A large, oily ring with one polar NH is an awkward thing to cover, especially when acidic side chains lie nearby. That was the problem posed by this site on a winged helix-turn-helix domain-containing protein from Halobacteria, where a tryptophan shared the surface with isoleucines, leucines and glutamates. The binder was a helical miniprotein of 93 residues.

The target sequence: MASKQENEAGTNEEINWNVISYVISSHYRLAVLERLSEGPATPTRIASDTEQHVAHISRALQRLRERDQVDLLVPEDRTKGRVYGLTDEGERSWKIIDEEELL

The starting binder: SVKEVVDEFLKLVKEGKLSKKEKLEKAIKALDEFIKEAKKVDPKSKNAKKLKNLMNFFKFLVERKGGDLSARVYESMLQSLLRLLRKAKNGED

Structure prediction before any mutation:
């Protein structure tokens, strides 16, 4: 349950510069965040769409998940179809990067 | 003081009275003041390391975007830098 004022009044959440810089400093973390902004995807699909090796994408997903930027949208024990998506925080991070043209 | 430099800059940015060149010059001046102050703190503290990392990122953004960073970005970044500097000077973790 989120505070009404946190999400509705046009209140900009404080920008988490630690996360923003963390994403931007890695080609792979940036590629993952950008691709997931277009919709959920598996590591294999992200790797294909970004033309990156899946091992790098999987590592980036793990690091982003640790920082609440992405989440696994299916049960943890699933071996196939492990679909990831942006969390609310990941959406906020991408919105700042994209809208403020930080790249 | 760094706070005085930051407060003056943010006021002018919010008022929309600075050219792109003036914004760049003042952002560099603020960064220089943070660099001077960062040299005075214990570099091994968590907040001093966070401060250095954020200063480097601010420098990166200023160099790439110059005067095109929004008032929102400048305010958020500079206030974050001020908080980290105060914490590093006070020995907070």
């Amino acid at each position: 349950m989120a505070s009404k004022q946190e999400n509705e009044a046009g209140t900009n959440e404080e920008i988490n510069w630690n996360v923003i810089s963390y994403v931007i400093s890695s080609h792979y973390r940036l590629a993952v965040l950008e691709r997931l902004s277009e919709g959920p995807a598996t590591p294999t699909r992200i790797a294909s769409d970004t033309e990156q090796h899946v091992a790098h994408i999987s590592r980036a997903l793990q690091r982003l998940r640790e920082r609440d930027q992405v989440d696994l949208l299916v049960p943890e024990d699933r071996t196939k179809g492990r679909v990831y998506g942006l969390t609310d925080e990941g959406e906020r991070s991408w919105k700042i990067i994209d809208e403020e043209e930080l790249l | 003081s760094v706070k005085e430099v930051v407060d003056e800059f943010l006021k002018l940015v919010k008022e929309g009275k600075l050219s792109k060149k003036e914004k760049l010059e003042k952002a560099i001046k603020a960064l220089d003041e943070f660099i001077k102050e960062a040299k005075k703190v214990d570099p091994k503290s968590k907040n001093a390391k966070k401060l250095k990392n954020l200063m480097n990122f601010f420098k990166f953004l200023v160099e790439r975007k110059g005067g095109d960073l929004s008032a929102r970005v400048y305010e958020s970044m500079l206030q974050s830098l001020l908080r980290l500097l105060r914490k590093a000077k006070n020995g907070e973790d």

Every structure and every effect on binding described here came from computation, not from experiment.

In the starting model, the binder's third and fourth helices faced the target. Binder residues Leu54, Phe57, Val73, Ser76 and Met77 surrounded the target's Trp17. Binder Leu61 and Arg64 met the target's terminal Leu102 and Leu103, while binder Lys65, Ser70, Arg72 and Arg83 made polar contacts with target glutamates. Each round applied two substitutions to the running best, initially this design.

Round 1 made Phe57→Trp and Phe60→Ile in the binder's third helix. Phe57 had rested against the target's Trp17, Ile20, Ser21 and Ile24, whereas Phe60 only grazed Ile24. The variant ranked far lower. It could not be placed reliably on the target, so whether the larger ring at 57 or the lost ring at 60 mattered more remained open.

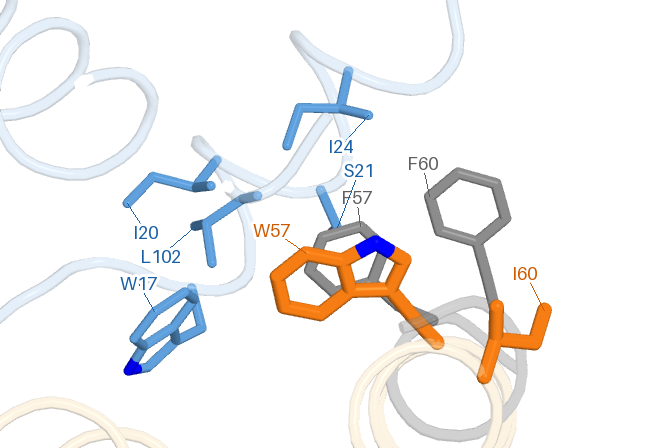
Phe57→Trp and Phe60→Ile near target Trp17, Ile20, Ser21 and Ile24, with old side chains gray, new ones orange and target residues blue. Each close-up shows one of several predicted models, with close polar atoms joined by dashes; some don't hold up in repeat predictions, and the text doesn't count them.

Round 2 paired Phe57→Tyr with Arg72→Tyr, replacing that same ring and a fourth-helix arginine that formed a salt bridge with the target's Glu100. The pair was predicted to impair binding severely. Tyr57 kept target Trp17 and Ser21 but lost both isoleucines, and Tyr72 leaned on target Ile15 instead. A hydroxyl may suit the nonpolar patch poorly, and a neutral ring cannot replace a charge pair.

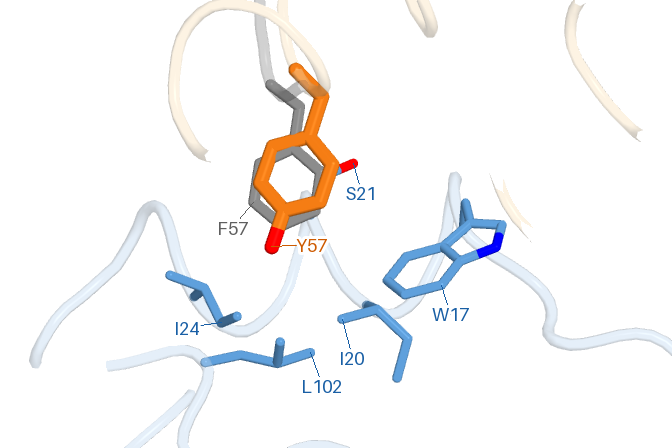
Phe57→Tyr beside target Trp17, Ile20, Ser21 and Ile24.

In round 3, Phe57→Leu accompanied Arg64→Ala, which shortened a third-helix side chain lying against the target's Leu103. By the score, the result was greatly inferior. Leu57 reached only target Trp17 and Ser21, and Ala64 made no lasting contact. Both smaller residues probably left nonpolar surface uncovered.

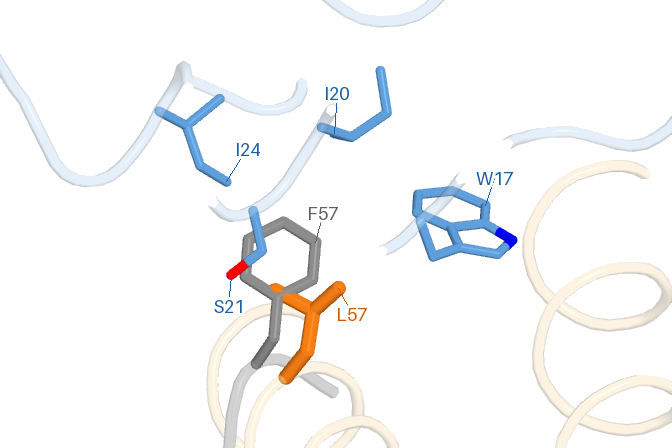
Phe57→Leu with target Trp17, Ile20, Ser21 and Ile24.

Round 4 left position 57 alone and combined Phe60→Ile, at the edge of target Ile24, with Arg72→Gln, at the salt bridge to target Glu100. This was computed to be strongly unfavorable, and no dependable bound arrangement emerged. Glutamine can donate hydrogen bonds but has no charge, a plausible cost that could not be separated from the change at 60.

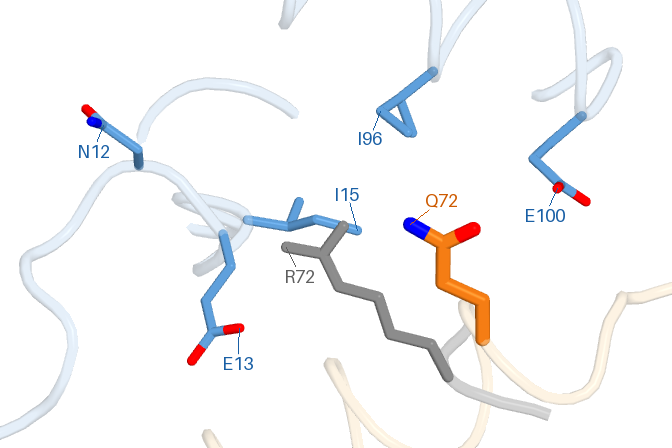
Arg72→Gln near target Ile15, Ile96 and Glu100.

Round 5 brought Phe57→Thr and Arg72→Leu, exchanging the ring beside target Trp17 and the partner of target Glu100. The design ranked much lower, and its position on the target was uncertain. Threonine is far smaller than phenylalanine and leucine is uncharged, so packing and electrostatic attraction may have been lost together.

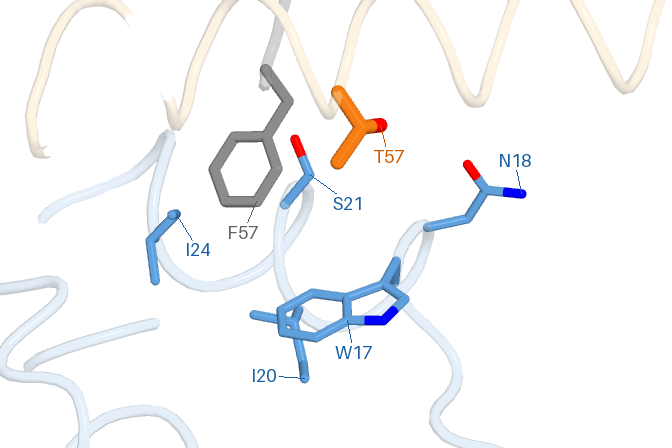
Phe57→Thr alongside target Trp17, Ile20, Ser21 and Ile24.

Round 6 turned to the binder's fourth helix with Val73→Thr and Ser76→Lys. Val73 had touched target Trp17 and Glu100; Ser76 had touched target Ile15 and Trp17 and hydrogen-bonded to the latter. A large impairment of binding was predicted. There was no trustworthy complex to inspect, but threonine added polarity beside the tryptophan, and lysine may have been too long for the serine's place.

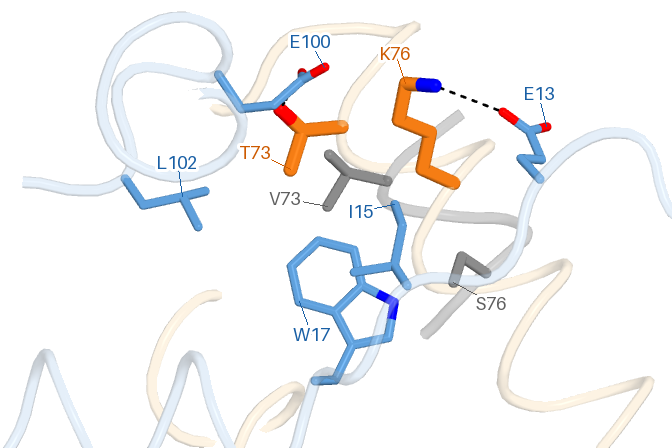
Val73→Thr and Ser76→Lys near target Ile15, Trp17 and Glu100.

Round 7 joined Val73→Asn, at the same contact with target Trp17 and Glu100, to Lys65→Gln. Binder Lys65 had engaged target Glu101 through both a salt bridge and a hydrogen bond to its backbone. The variant proved far inferior by the score and could not be docked with confidence. An amide at 73 might have been costly to bury, though the missing positive charge could also have contributed.

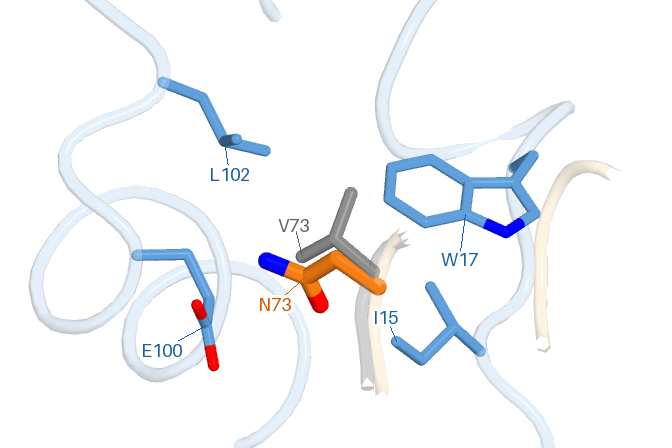
Val73→Asn, with the variant laid onto the earlier design's pose, near target Ile15, Trp17 and Glu100.

In round 8, Phe57→Trp came with Phe60→Glu, changing the two binder rings that met target Ile24, one closely and one lightly. The combination was computed to be highly unfavorable. Trp57 held target Trp17, Ser21 and Ile24 but not Ile20, and Glu60 had no stable partner. With so much contact retained, part of the cost may have come from adding negative charge near an acidic target.

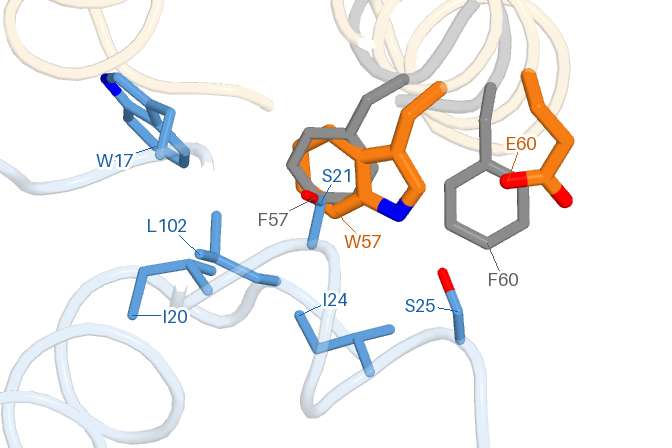
Phe57→Trp and Phe60→Glu around target Trp17, Ile20, Ser21 and Ile24.

Round 9 introduced Glu63→Lys in the binder's third helix and Ala71→Pro at the start of its fourth. Neither original residue had consistently touched the target. The design ranked higher and became the running best, carrying both substitutions forward. The new residues also stayed clear of the target, and binder Ser76 lost its contact with target Ile15, so contacts did not explain the gain. The charge reversal may have suited the acidic target, or proline may have steadied the start of the helix.

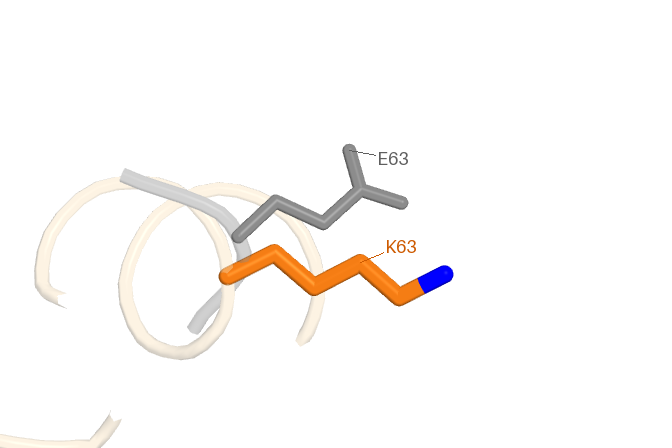
Glu63→Lys, with no target residue close enough to be drawn.

Round 10 applied Phe57→Tyr and Arg64→Ile to this new background, at the ring beside target Trp17 and the arginine against target Leu103. The changes were predicted to impair binding greatly. Tyr57 again missed both target isoleucines, and Ile64 did not hold on to Leu103. Being nonpolar was apparently insufficient at 64, where arginine's reach may have mattered.

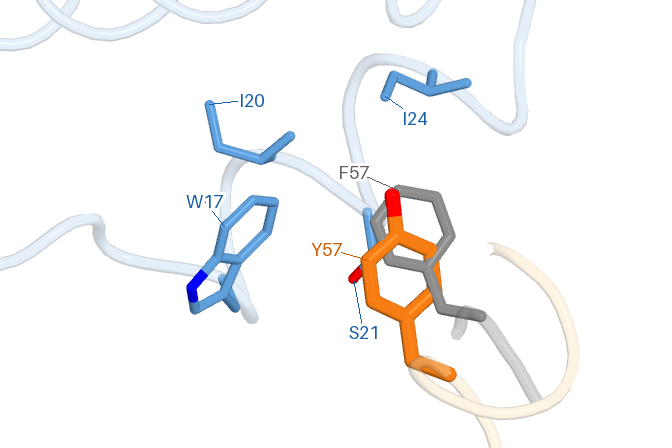
Phe57→Tyr facing target Trp17, Ile20, Ser21 and Ile24.

Round 11 made Val41→Leu in a binder loop and Lys50→Thr in the third helix, where neither residue had a persistent target contact. The result was superior by the score, and both substitutions entered the running best. Thr50 brushed target Asn18, Leu41 remained out of contact, and binder Phe57 no longer reached target Ile20. These small shifts offered no clear explanation; an effect on the binder's own packing was possible.

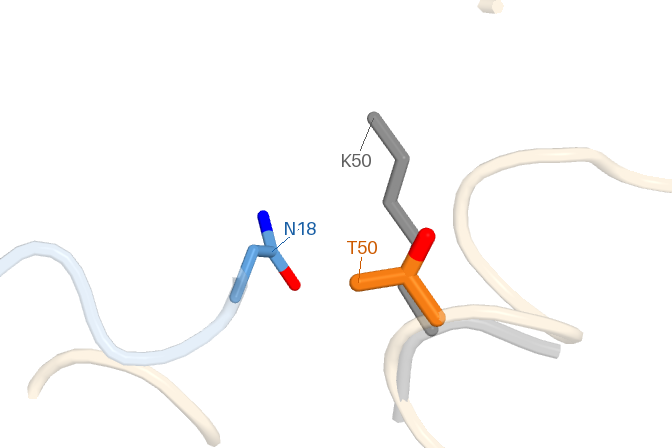
Lys50→Thr next to target Asn18.

Round 12 combined Ser70→Arg with Ser80→Asn. The binder's loop residue Ser70 had hydrogen-bonded to target Glu100, and Ser80 had skimmed target Trp17. The variant ranked lower. Arg70 lay against Glu100 and formed a salt bridge with target Glu101, Asn80 pressed on Trp17, and binder Val73 gained target Leu102. However, the serine's hydrogen bond disappeared, as did one that binder Arg64 by then made to the Leu102 backbone. The added contacts apparently did not make up for those bonds.

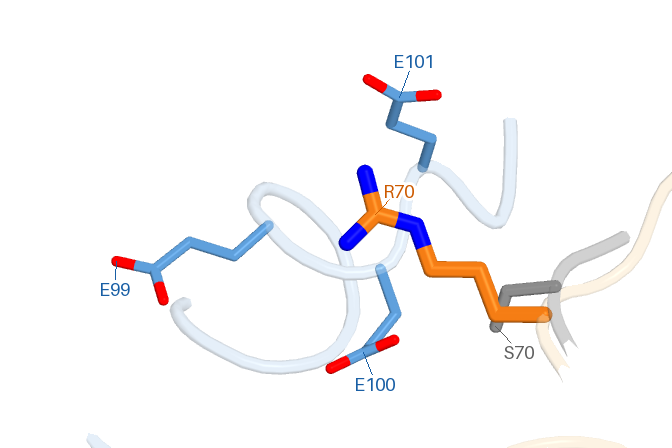
Ser70→Arg near target Glu99, Glu100 and Glu101.

Round 13 tried Val73→Leu and Ser76→Asp. In the running best, the valine touched target Trp17 and Glu100, and the serine touched target Ile15 and Trp17, hydrogen-bonding to the tryptophan. The pair was computed to be very unfavorable. Leu73 preserved both of valine's contacts, but Asp76 kept only Ile15. That pointed toward the lost hydrogen bond and added negative charge, without ruling out crowding by leucine.

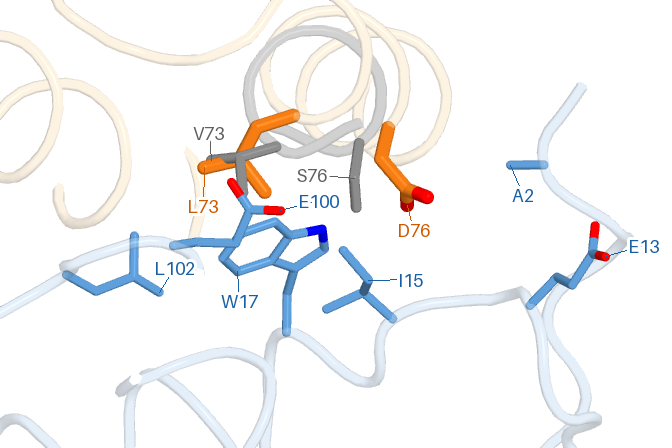
Val73→Leu and Ser76→Asp beside target Ile15, Trp17 and Glu100.

Round 14 made Glu4→Lys in the binder's first helix and Met55→Ile in its third, both at positions without regular target contact. The design ranked about level, and the running best was kept. Neither new residue engaged the target, and the result suggested that extra positive charge was not automatically helpful.

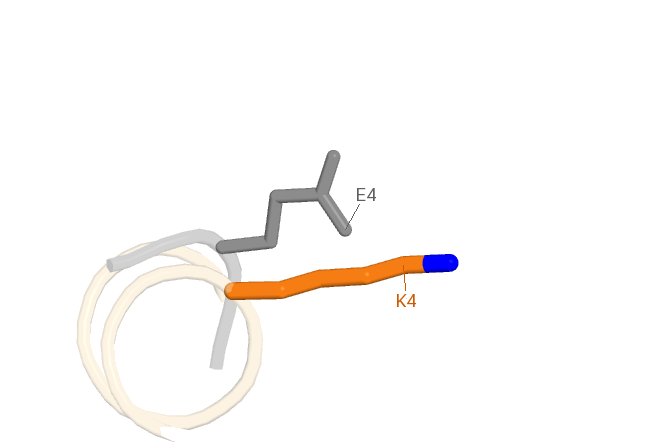
Glu4→Lys, with no target residue near enough to be shown.

Round 15 coupled Phe57→Trp with Arg64→His. The binder's phenylalanine at this stage covered target Trp17, Ser21 and Ile24, while the arginine lay along target Leu103 and bonded to the Leu102 backbone. The variant was inferior by the score. Trp57 lost Ile24, and His64 only grazed Leu103, without the hydrogen bond. Histidine was probably too short for both jobs, and the larger ring at 57 brought no extra coverage.

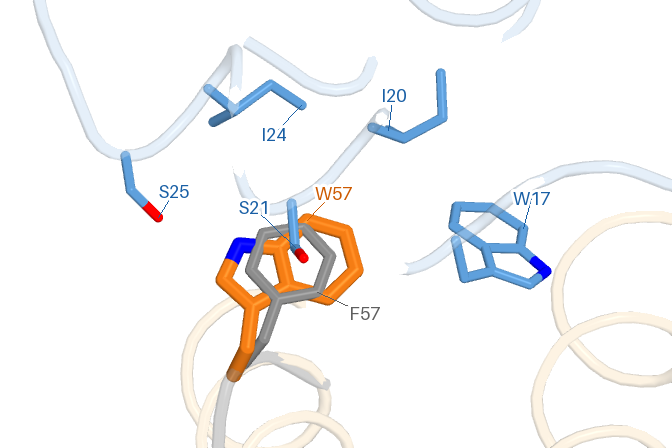
Phe57→Trp with target Trp17, Ile20, Ser21 and Ile24.

Round 16 tested Phe57→Met, at the contact with target Trp17, Ser21 and Ile24, and Arg83→Ser. Binder Arg83 had originally paired with target Glu14 but no longer did so consistently. Binding was predicted to be impaired substantially. Yet Met57 retained all three contacts, Ser83 had none, and binder Lys65 regained a salt bridge to target Glu101. The contacts did not account for the drop; a flexible chain may have been a poor stand-in for a flat ring, or the charge at 83 may have acted at a distance.

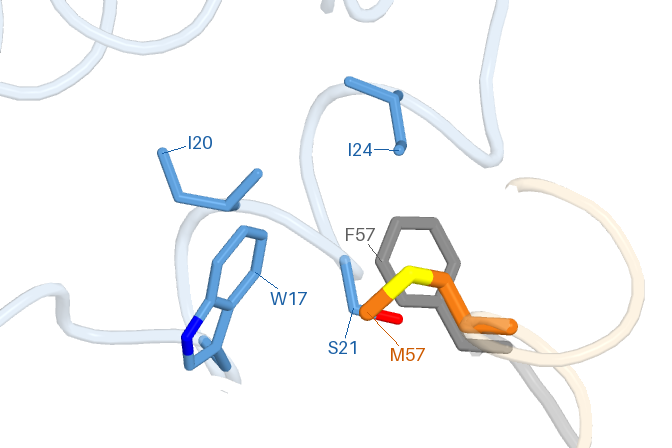
Phe57→Met among target Trp17, Ile20, Ser21 and Ile24.

Round 17 shortened two of the binder's third-helix leucines through Leu54→Thr and Leu61→Ala. The first had lain against target Trp17 and Asn18, the second against target Leu102. The design ranked far below the running best and had no reliable placement. Removing nonpolar bulk on both sides of binder Phe57 probably undermined the helix's seating.

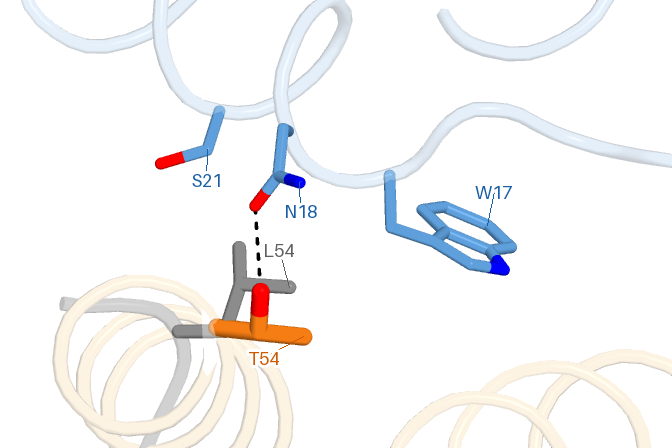
Leu54→Thr near target Trp17, Asn18 and Ser21.

Round 18 enlarged side chains with Thr50→Ile, at the light contact with target Asn18, and Leu61→Phe, against target Leu102. This was computed to be unfavorable. Ile50 still only brushed Asn18, while Phe61 kept Leu102 and added target Ile24. Meanwhile binder Phe57 lost target Trp17 and binder Arg64 lost target Leu103, suggesting that the new ring gained its contact at its neighbors' expense.

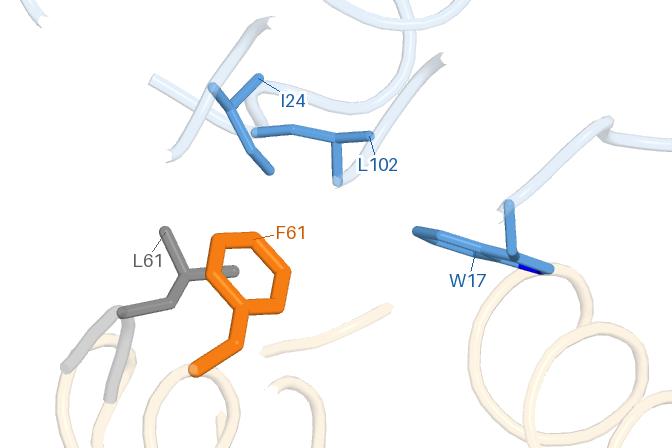
Leu61→Phe with target Trp17, Ile24 and Leu102.

Round 19 replaced two binder arginines through Arg64→Asp and Arg72→Leu. Arg64 had engaged target Leu103 and the Leu102 backbone; Arg72 had touched target Ile15 and paired with Glu100. The variant was far inferior by the score. Asp64 scarcely reached Leu103, Leu72 kept only Ile15, and binder Phe60 picked up Leu103. Losing both polar links while making the binder more negative was the likely cost.

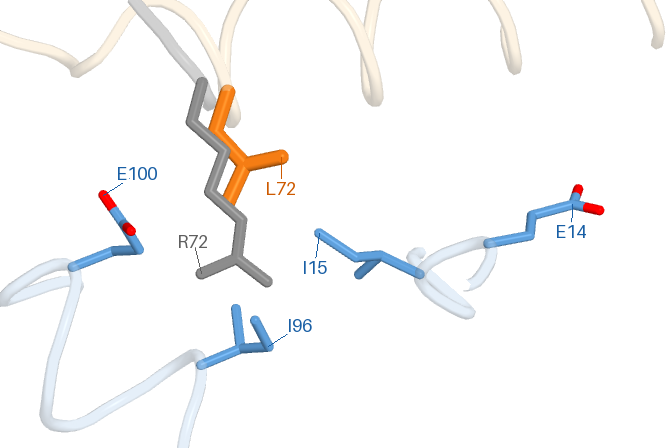
Arg72→Leu near target Glu14, Ile15, Ile96 and Glu100.

The best design overall was the one from round 11, carrying Val41→Leu, Lys50→Thr, Glu63→Lys and Ala71→Pro. It ranked higher than the start, and its interface was predicted with confidence.

Its sequence: SVKEVVDEFLKLVKEGKLSKKEKLEKAIKALDEFIKEAKKLDPKSKNAKTLKNLMNFFKFLVKRKGGDLSPRVYESMLQSLLRLLRKAKNGED

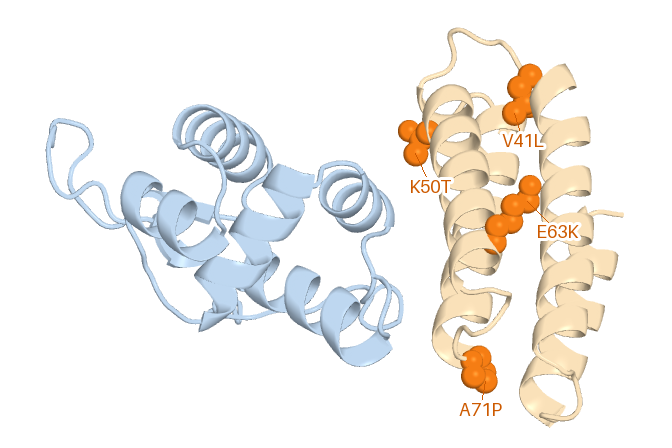
The whole final complex, with the target pale blue, the binder pale orange and the side chains that differ from the start as orange spheres.

Because substitutions always came in pairs, no single residue's contribution was isolated. Taken together, the predictions favored a close, mostly nonpolar enclosure for the target's Trp17: binder Leu54, Phe57, Val73 and Met77, with a small hydrogen-bonding serine at 76. Phenylalanine at 57 also covered target Ser21 and Ile24, and every variant replacing it ranked lower, whether the newcomer was larger, smaller or more polar. At binder position 61, a medium-sized leucine was favored against target Leu102.

Around the target's acidic end, the predictions favored long, positive side chains and hydrogen-bond donors. Binder Arg72 paired with target Glu100 while touching Ile15, Ser70 also bonded to Glu100, Lys65 bonded to the Glu101 backbone, and Arg64 combined contact with Leu103 and a bond to the Leu102 backbone. They disfavored variants that removed those arginines, put acidic residues at binder positions 60, 64 or 76, or changed the size or polarity of the side chains around Trp17. The predicted gains came from keeping those interface residues and changing positions at or beyond their edge.